Client: The target is a DUF4358 domain-containing protein from Eubacteriales.

Target sequence: MKKTLTAAALLAALLMAGCSGNGTSGSGDSSSATSSDSSAAATAESTATAKEKAEKLLADVEFAGEMVEVTGENMELRLGFTADGLTDYVAYTCGSGAFPDEFGVFVAESQTKANEVKTALESRIETQKSTYQDYTPEEMYKFDDCFVKLNGTTVYYAITADNTKAEEILK

Starting minibinder: GAAADRPLSPEQQEDFERMKRFIYENFPDPAEQEDLIRRAREKQPDQGPEFLQYVIRKIRRRAQ

Consultant: All structures and binding effects here are model predictions, not experimental findings.

Client: What comes of swapping the binder's Leu52 to Lys and Arg60 to Tyr, both in helix 3?

Consultant: The candidate ranks about the same, so the starting design remains the baseline. Lys52 keeps leucine's contacts with target Thr131 and Tyr135, probably through its hydrocarbon stem, and trades Tyr132 for Gly97. Arg60 hydrogen-bonds to target Ser130 and forms a salt bridge with Asp134, whereas Tyr60 offers only a hydrogen bond to Asp134. The binder also shifts, so gains and losses may cancel.

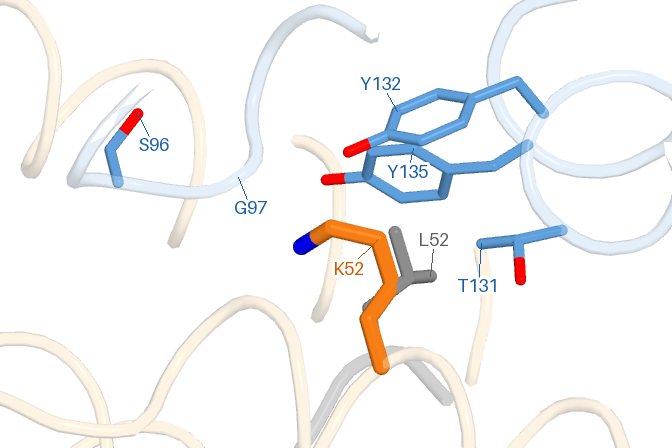
Leu52 to Lys, with the old side chain gray, the new one orange, and target residues including Gly97, Thr131 and Tyr135 blue. These views use one predicted model apiece and draw its polar contacts as dashes; a bond that most other predictions lack is treated as absent in the text.

Client: What about Met19 to Leu in helix 1, with Leu52 to Val?

Consultant: This candidate is far more likely to bind, by the model, and becomes the baseline. Leu19 preserves methionine's packing and backbone hydrogen bond with target Tyr135. Val52 also stays against Tyr135, but leaves target Thr131 and Tyr132 for Gly97, which binder Pro49 now meets too. The shorter valine may let helix 3 settle against that glycine's loop, though the two swaps' effects cannot be separated.

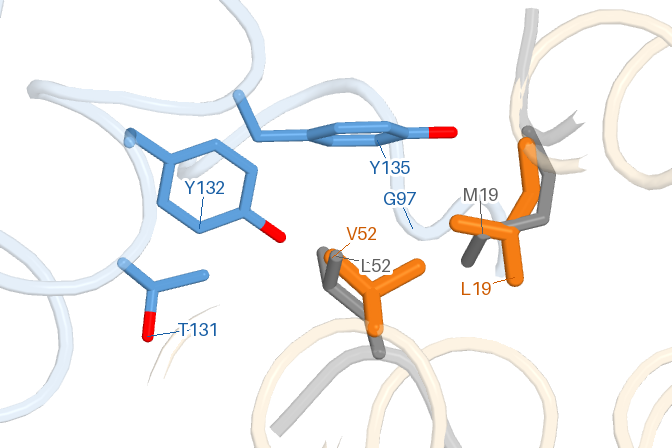
Leu52 to Val and Met19 to Leu, beside target Gly97, Thr131, Tyr132 and Tyr135.

Client: And Ile37 to Leu with Ile56 to Val?

Consultant: It ranks higher, and both swaps join the baseline. Binder position 37, in helix 2, has no lasting contact with the target either way. In helix 3, Val56 still rests on target Thr131 and Asp134 but no longer reaches Tyr135. These contacts do not explain the gain.

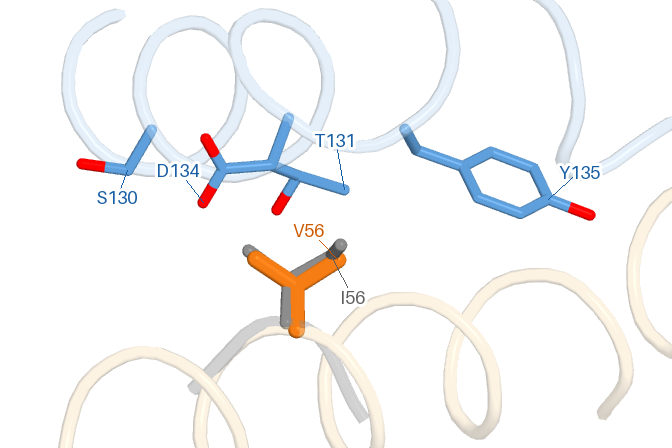
Ile56 to Val, near target Thr131, Asp134 and Tyr135.

Client: How does Phe22 to Leu fare alongside Val52 to Pro?

Consultant: It ranks far lower. In the baseline, Phe22 in helix 1 lies against target Asp134 and Tyr135, and Val52 against Gly97 and Tyr135. The candidate cannot be placed reliably, so its contacts are unknown. Losing the ring may weaken packing, while proline, lacking a backbone amide hydrogen, may distort helix 3.

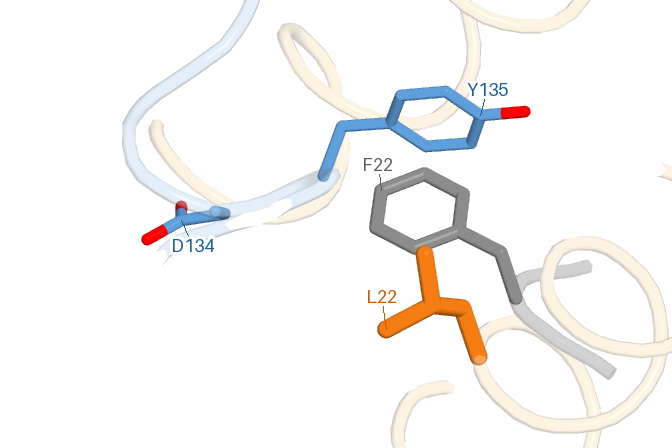
Phe22 to Leu, beside target Asp134 and Tyr135.

Client: What happens with Leu19 to Asp and Val52 to Lys?

Consultant: Binding becomes far less likely, by the model, and no dependable arrangement emerges. Both old side chains touch target Tyr135, and burying charges beside its ring is probably costly. Lys52 is tolerated in the first candidate, which casts suspicion on Asp19, although the surrounding residues differ.

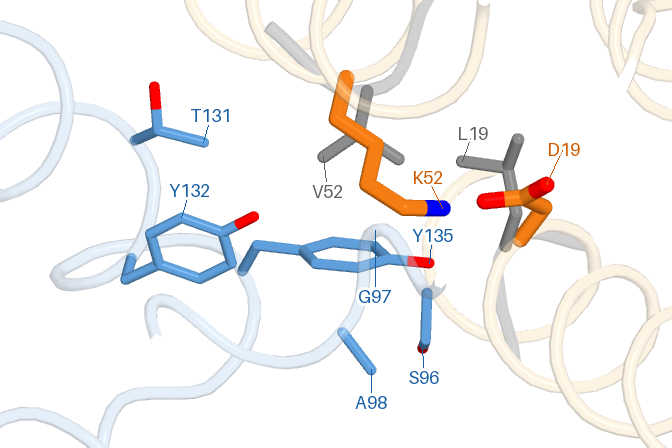
Val52 to Lys and Leu19 to Asp, overlaid on the baseline pose near target Gly97 and Tyr135.

Client: What about Leu19 to Tyr with Phe22 to Ala?

Consultant: That pair ranks far below the baseline, with its placement uncertain. Leu19 and Phe22 both meet target Tyr135 from neighboring turns of the binder's helix 1. Alanine removes most of one packing surface, and tyrosine may be too bulky for the other. A ring at 19 apparently does not make up for the one lost at 22.

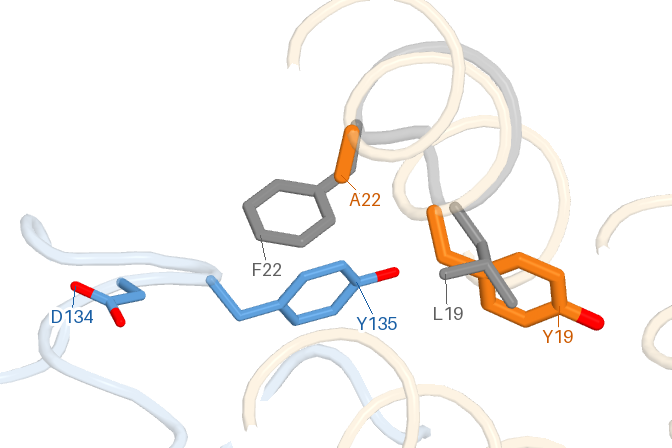
Leu19 to Tyr and Phe22 to Ala, overlaid on the baseline pose beside target Asp134 and Tyr135.

Client: Staying in helix 1, how do Glu11 to Lys and Arg18 to Thr do?

Consultant: The model finds this candidate far less likely to bind and cannot position it confidently. Binder Glu11 sits near target Glu66, so lysine should in principle relieve repulsion. However, Arg18 stretches across target Ala98, Tyr135 and Thr136, a surface that short threonine probably cannot cover. Either swap could contribute.

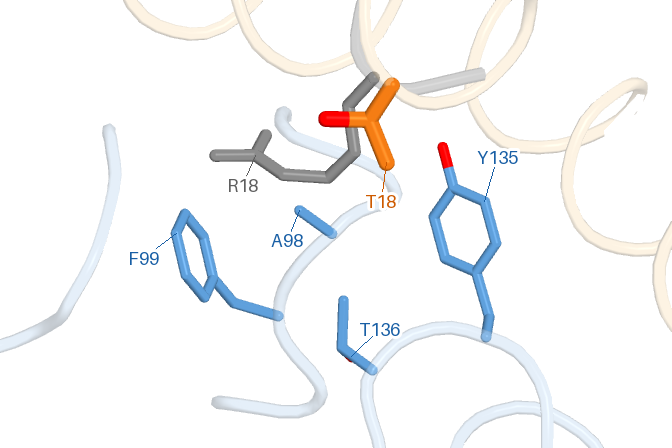
Arg18 to Thr, overlaid on the baseline pose near target Ala98, Tyr135 and Thr136.

Client: And Glu50 to Asp with Val52 to His, in helix 3?

Consultant: They rank far lower. Asp50 retains the salt bridge to target Arg78. His52 still touches target Gly97, but hydrogen-bonds to Tyr135 where valine packs against it. Binder Phe22 and Val56 both lose target Asp134, although Val56 gains Tyr135 and binder Pro49 gains target Gly95. The larger, more polar histidine may be disturbing the neighboring fit.

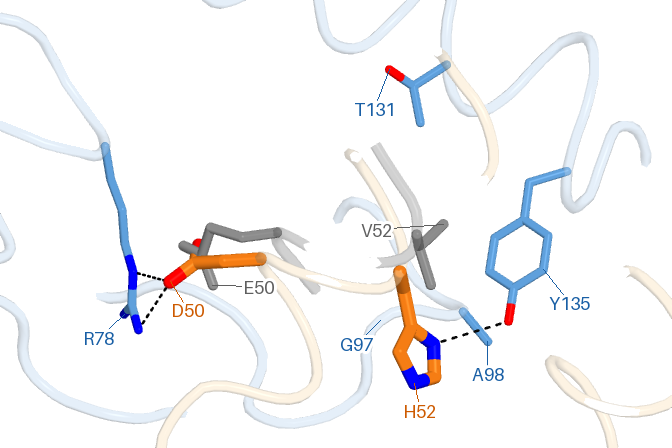
Val52 to His and Glu50 to Asp, with target Arg78, Gly97 and Tyr135.

Client: What does Asp15 to Phe do alone?

Consultant: It makes binding far less likely, by the model. Asp15, in the binder's helix 1, nestles against target Ser96 and hydrogen-bonds to it. With phenylalanine there is no trustworthy pose. Its side chain cannot make that bond and needs more room, suggesting that this loop suits a small polar partner.

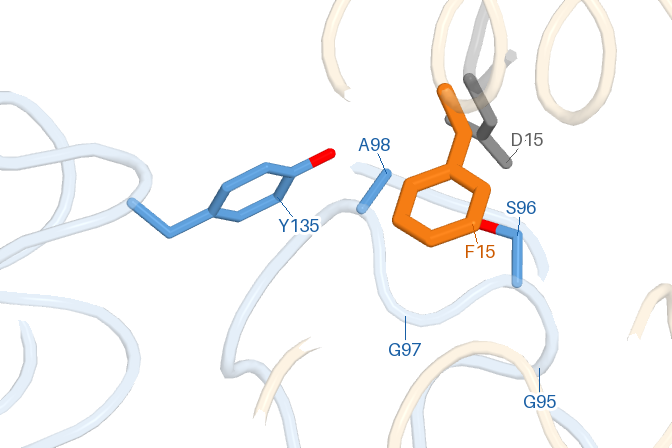
Asp15 to Phe, beside target Gly95, Ser96, Gly97 and Ala98.

Client: How about Ala2 to Pro with Val52 to Leu?

Consultant: The candidate ranks far lower. Binder position 2 lies in a loop and makes no steady contact in either form. Leu52 keeps target Tyr135 and reaches Thr131, but both it and binder Pro49 lose target Gly97. New contacts from binder Asp15 to the target's Gly97 backbone, and from binder Glu50 to target Leu77, do not compensate. This points toward valine's compactness mattering, though Pro2 could have an indirect effect.

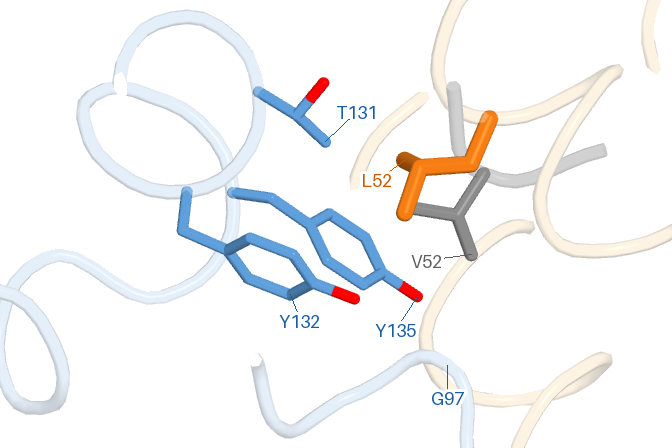
Val52 to Leu, among target Gly97, Thr131, Tyr132 and Tyr135.

Client: What if Glu11 to Arg accompanies Asp15 to Phe?

Consultant: That is far less likely to bind than the baseline, by the model, and its contacts cannot be trusted. Arginine could attract target Glu66, but the aspartate that bonds to target Ser96 is gone. Phe15 alone is enough for a large drop, and the charge reversal does not rescue it.

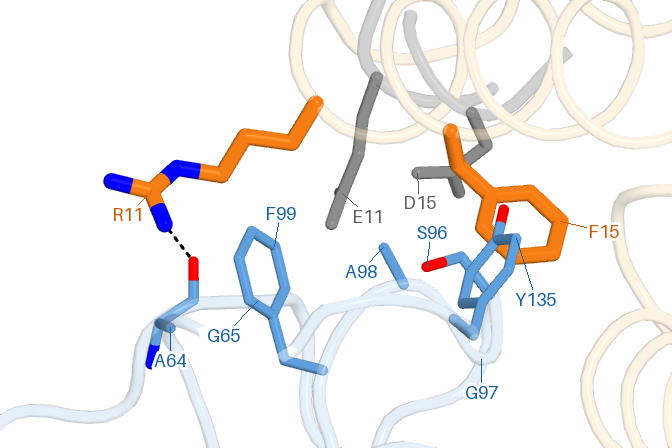
Asp15 to Phe and Glu11 to Arg, near target Gly65, Ser96 and Ala98.

Client: And Phe22 to Leu with Arg60 to Glu?

Consultant: It ranks far lower, without a clear binding arrangement. Glutamate replaces the binder's salt bridge to target Asp134 with a like charge, which probably repels it. The ring lying against target Asp134 and Tyr135 disappears too, so charge cannot take all the blame.

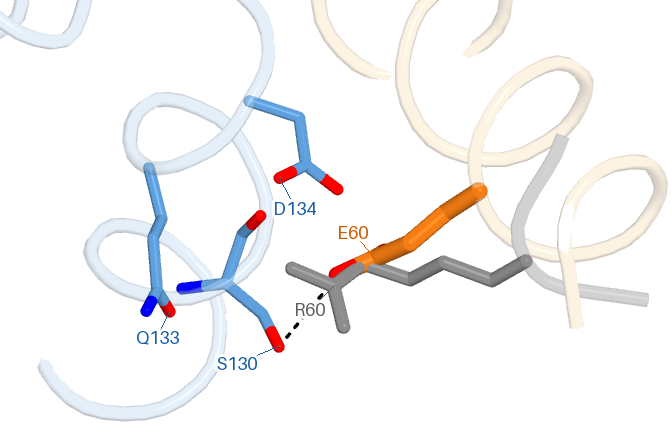
Arg60 to Glu, beside target Ser130, Gln133 and Asp134.

Client: What does Phe22 to Leu do by itself?

Consultant: Even alone, it ranks far lower. Leu22 still touches target Tyr135 but loses Asp134, suggesting that hydrophobicity is insufficient without the ring's reach and flat face. This swap could therefore account for the drops in both earlier pairs containing it.

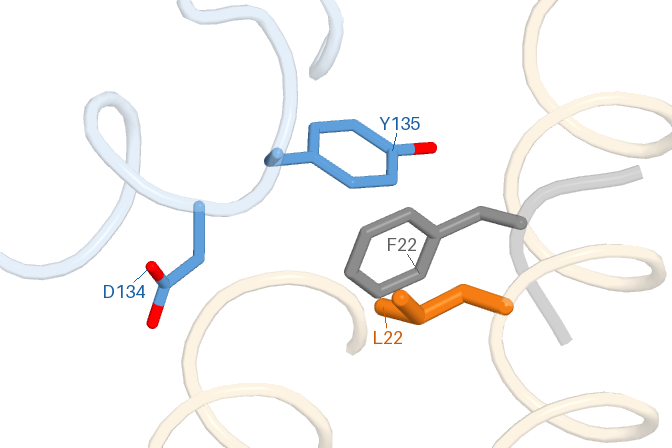
Phe22 to Leu, with target Asp134 and Tyr135.

Client: How do Pro49 to Ala and Val52 to Leu fare together?

Consultant: By the model, they leave the design far less likely to bind. Pro49, early in the binder's helix 3, rests on target Gly97, which alanine only grazes. Leu52 also leaves Gly97, lying against target Thr131, Tyr132 and Tyr135. Binder Asp15 gains a hydrogen bond to the Gly97 backbone, but the lost packing again seems more important.

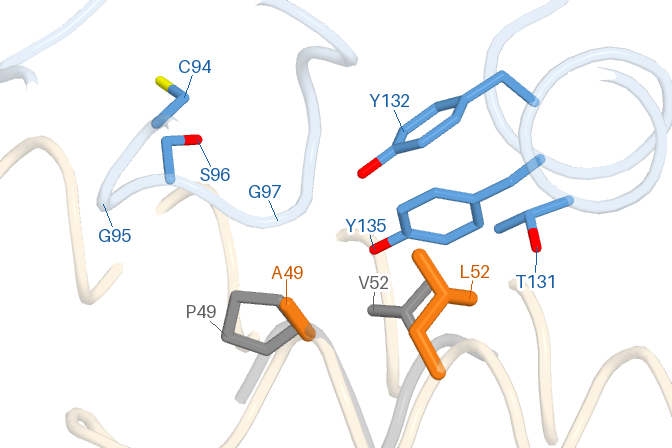
Val52 to Leu and Pro49 to Ala, near target Gly97, Thr131, Tyr132 and Tyr135.

Client: What about Glu50 to Arg with Arg60 to Ala?

Consultant: This candidate falls far lower in rank and has no reliable placement. The swaps remove the partners for salt bridges to target Arg78 and Asp134, respectively, and Arg50 may also repel Arg78. Charge matching plausibly matters, though neither bridge is tested alone.

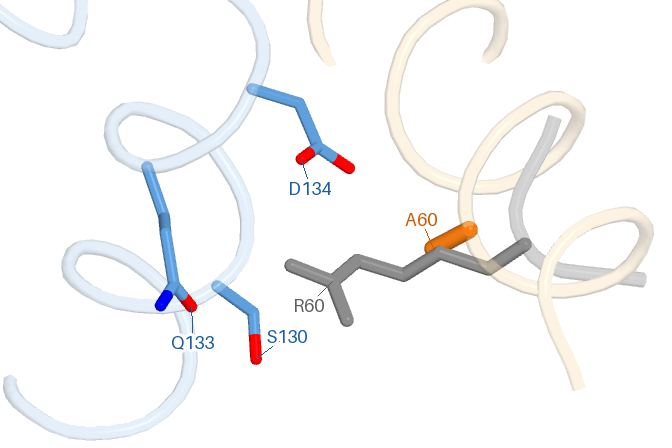
Arg60 to Ala, overlaid on the baseline pose near target Ser130, Gln133 and Asp134.

Client: And Leu19 to Asn with Pro49 to Val?

Consultant: The model rates binding far less likely and leaves the pose unresolved. Asparagine puts a polar amide where leucine meets target Tyr135. Valine replaces the rigid proline ring against target Gly97 and may alter the start of helix 3. Either could loosen the fit.

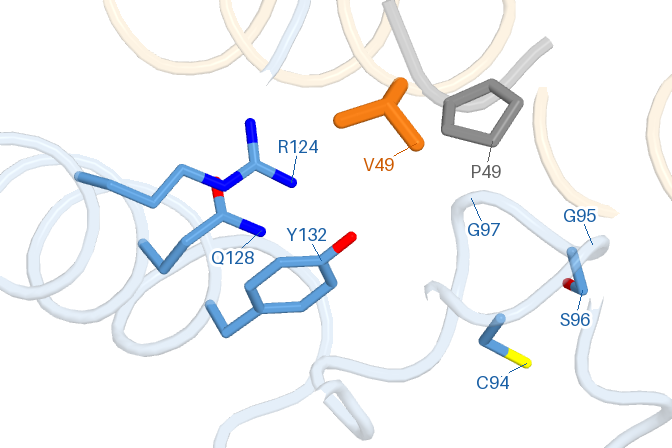
Pro49 to Val, with target residues including Cys94, Gly95, Ser96 and Gly97.

Client: What comes of Arg60 to Lys?

Consultant: It ranks higher and becomes the baseline. Lys60 keeps the salt bridge to target Asp134 and the packing against Ser130, while giving up arginine's hydrogen bond to the Ser130 backbone. That bond appears dispensable, but the contacts do not reveal why lysine is preferred.

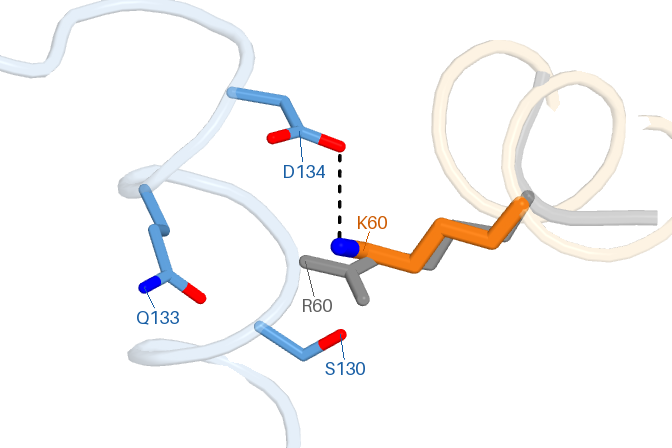
Arg60 to Lys, beside target Ser130, Gln133 and Asp134.

Client: And Pro49 to Ala on its own?

Consultant: It ranks lower, so proline stays. Alanine merely brushes target Cys94 through Gly97, whereas proline sits against Gly97. Glycine has no side chain, so proline's compact ring probably fits well against the exposed backbone.

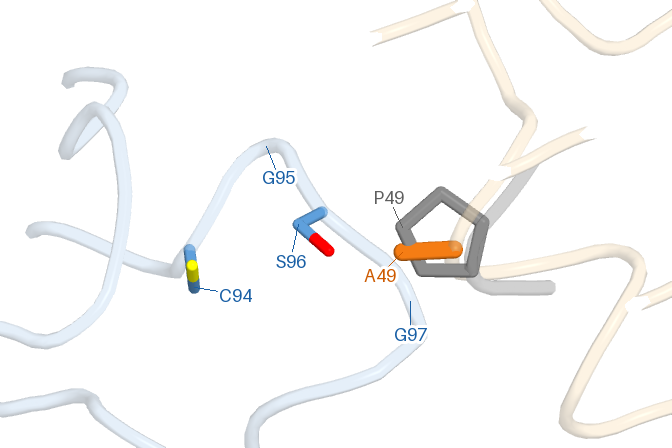
Pro49 to Ala, beside target Cys94, Gly95, Ser96 and Gly97.

Client: Which design is best overall?

Consultant: The one carrying Met19 to Leu, Ile37 to Leu, Leu52 to Val, Ile56 to Val and Arg60 to Lys. It ranks far higher than the start, with a confidently predicted interface.

Final sequence: GAAADRPLSPEQQEDFERLKRFIYENFPDPAEQEDLLRRAREKQPDQGPEFVQYVVRKIKRRAQ

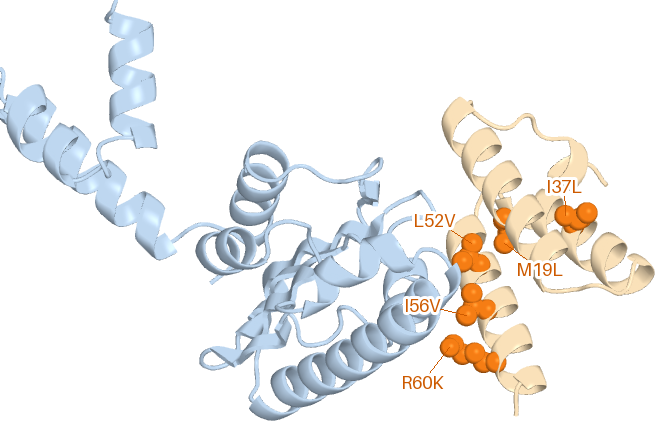
The final complex, with the target pale blue, the binder pale orange, and side chains that differ from the start as orange spheres.

Client: What does this target want from a binder?

Consultant: The predictions favor close packing around target Tyr135, supplied by the binder's long Arg18, nonpolar Leu19, aromatic Phe22 and compact Val52. At the target's Ser96 and Gly97 loop, they favor a hydrogen bond from binder Asp15 and snug contact from Pro49 and Val52. Binder Gln53 and Val56 lie along the target helix, at Thr127 and at Thr131 and Asp134, respectively. Opposite charges complete the interface: binder Arg18 with target Glu138, Glu50 with target Arg78, and Lys60 with target Asp134.

Single swaps give the clearest guidance, favoring binder Asp15 over Phe, Phe22 over Leu, Pro49 over Ala and Lys60 over Arg. Less certainly, the predictions for paired swaps argue against shortening Arg18, putting polar or bulky residues at 19, enlarging Val52, or reversing the charge at 50 or 60.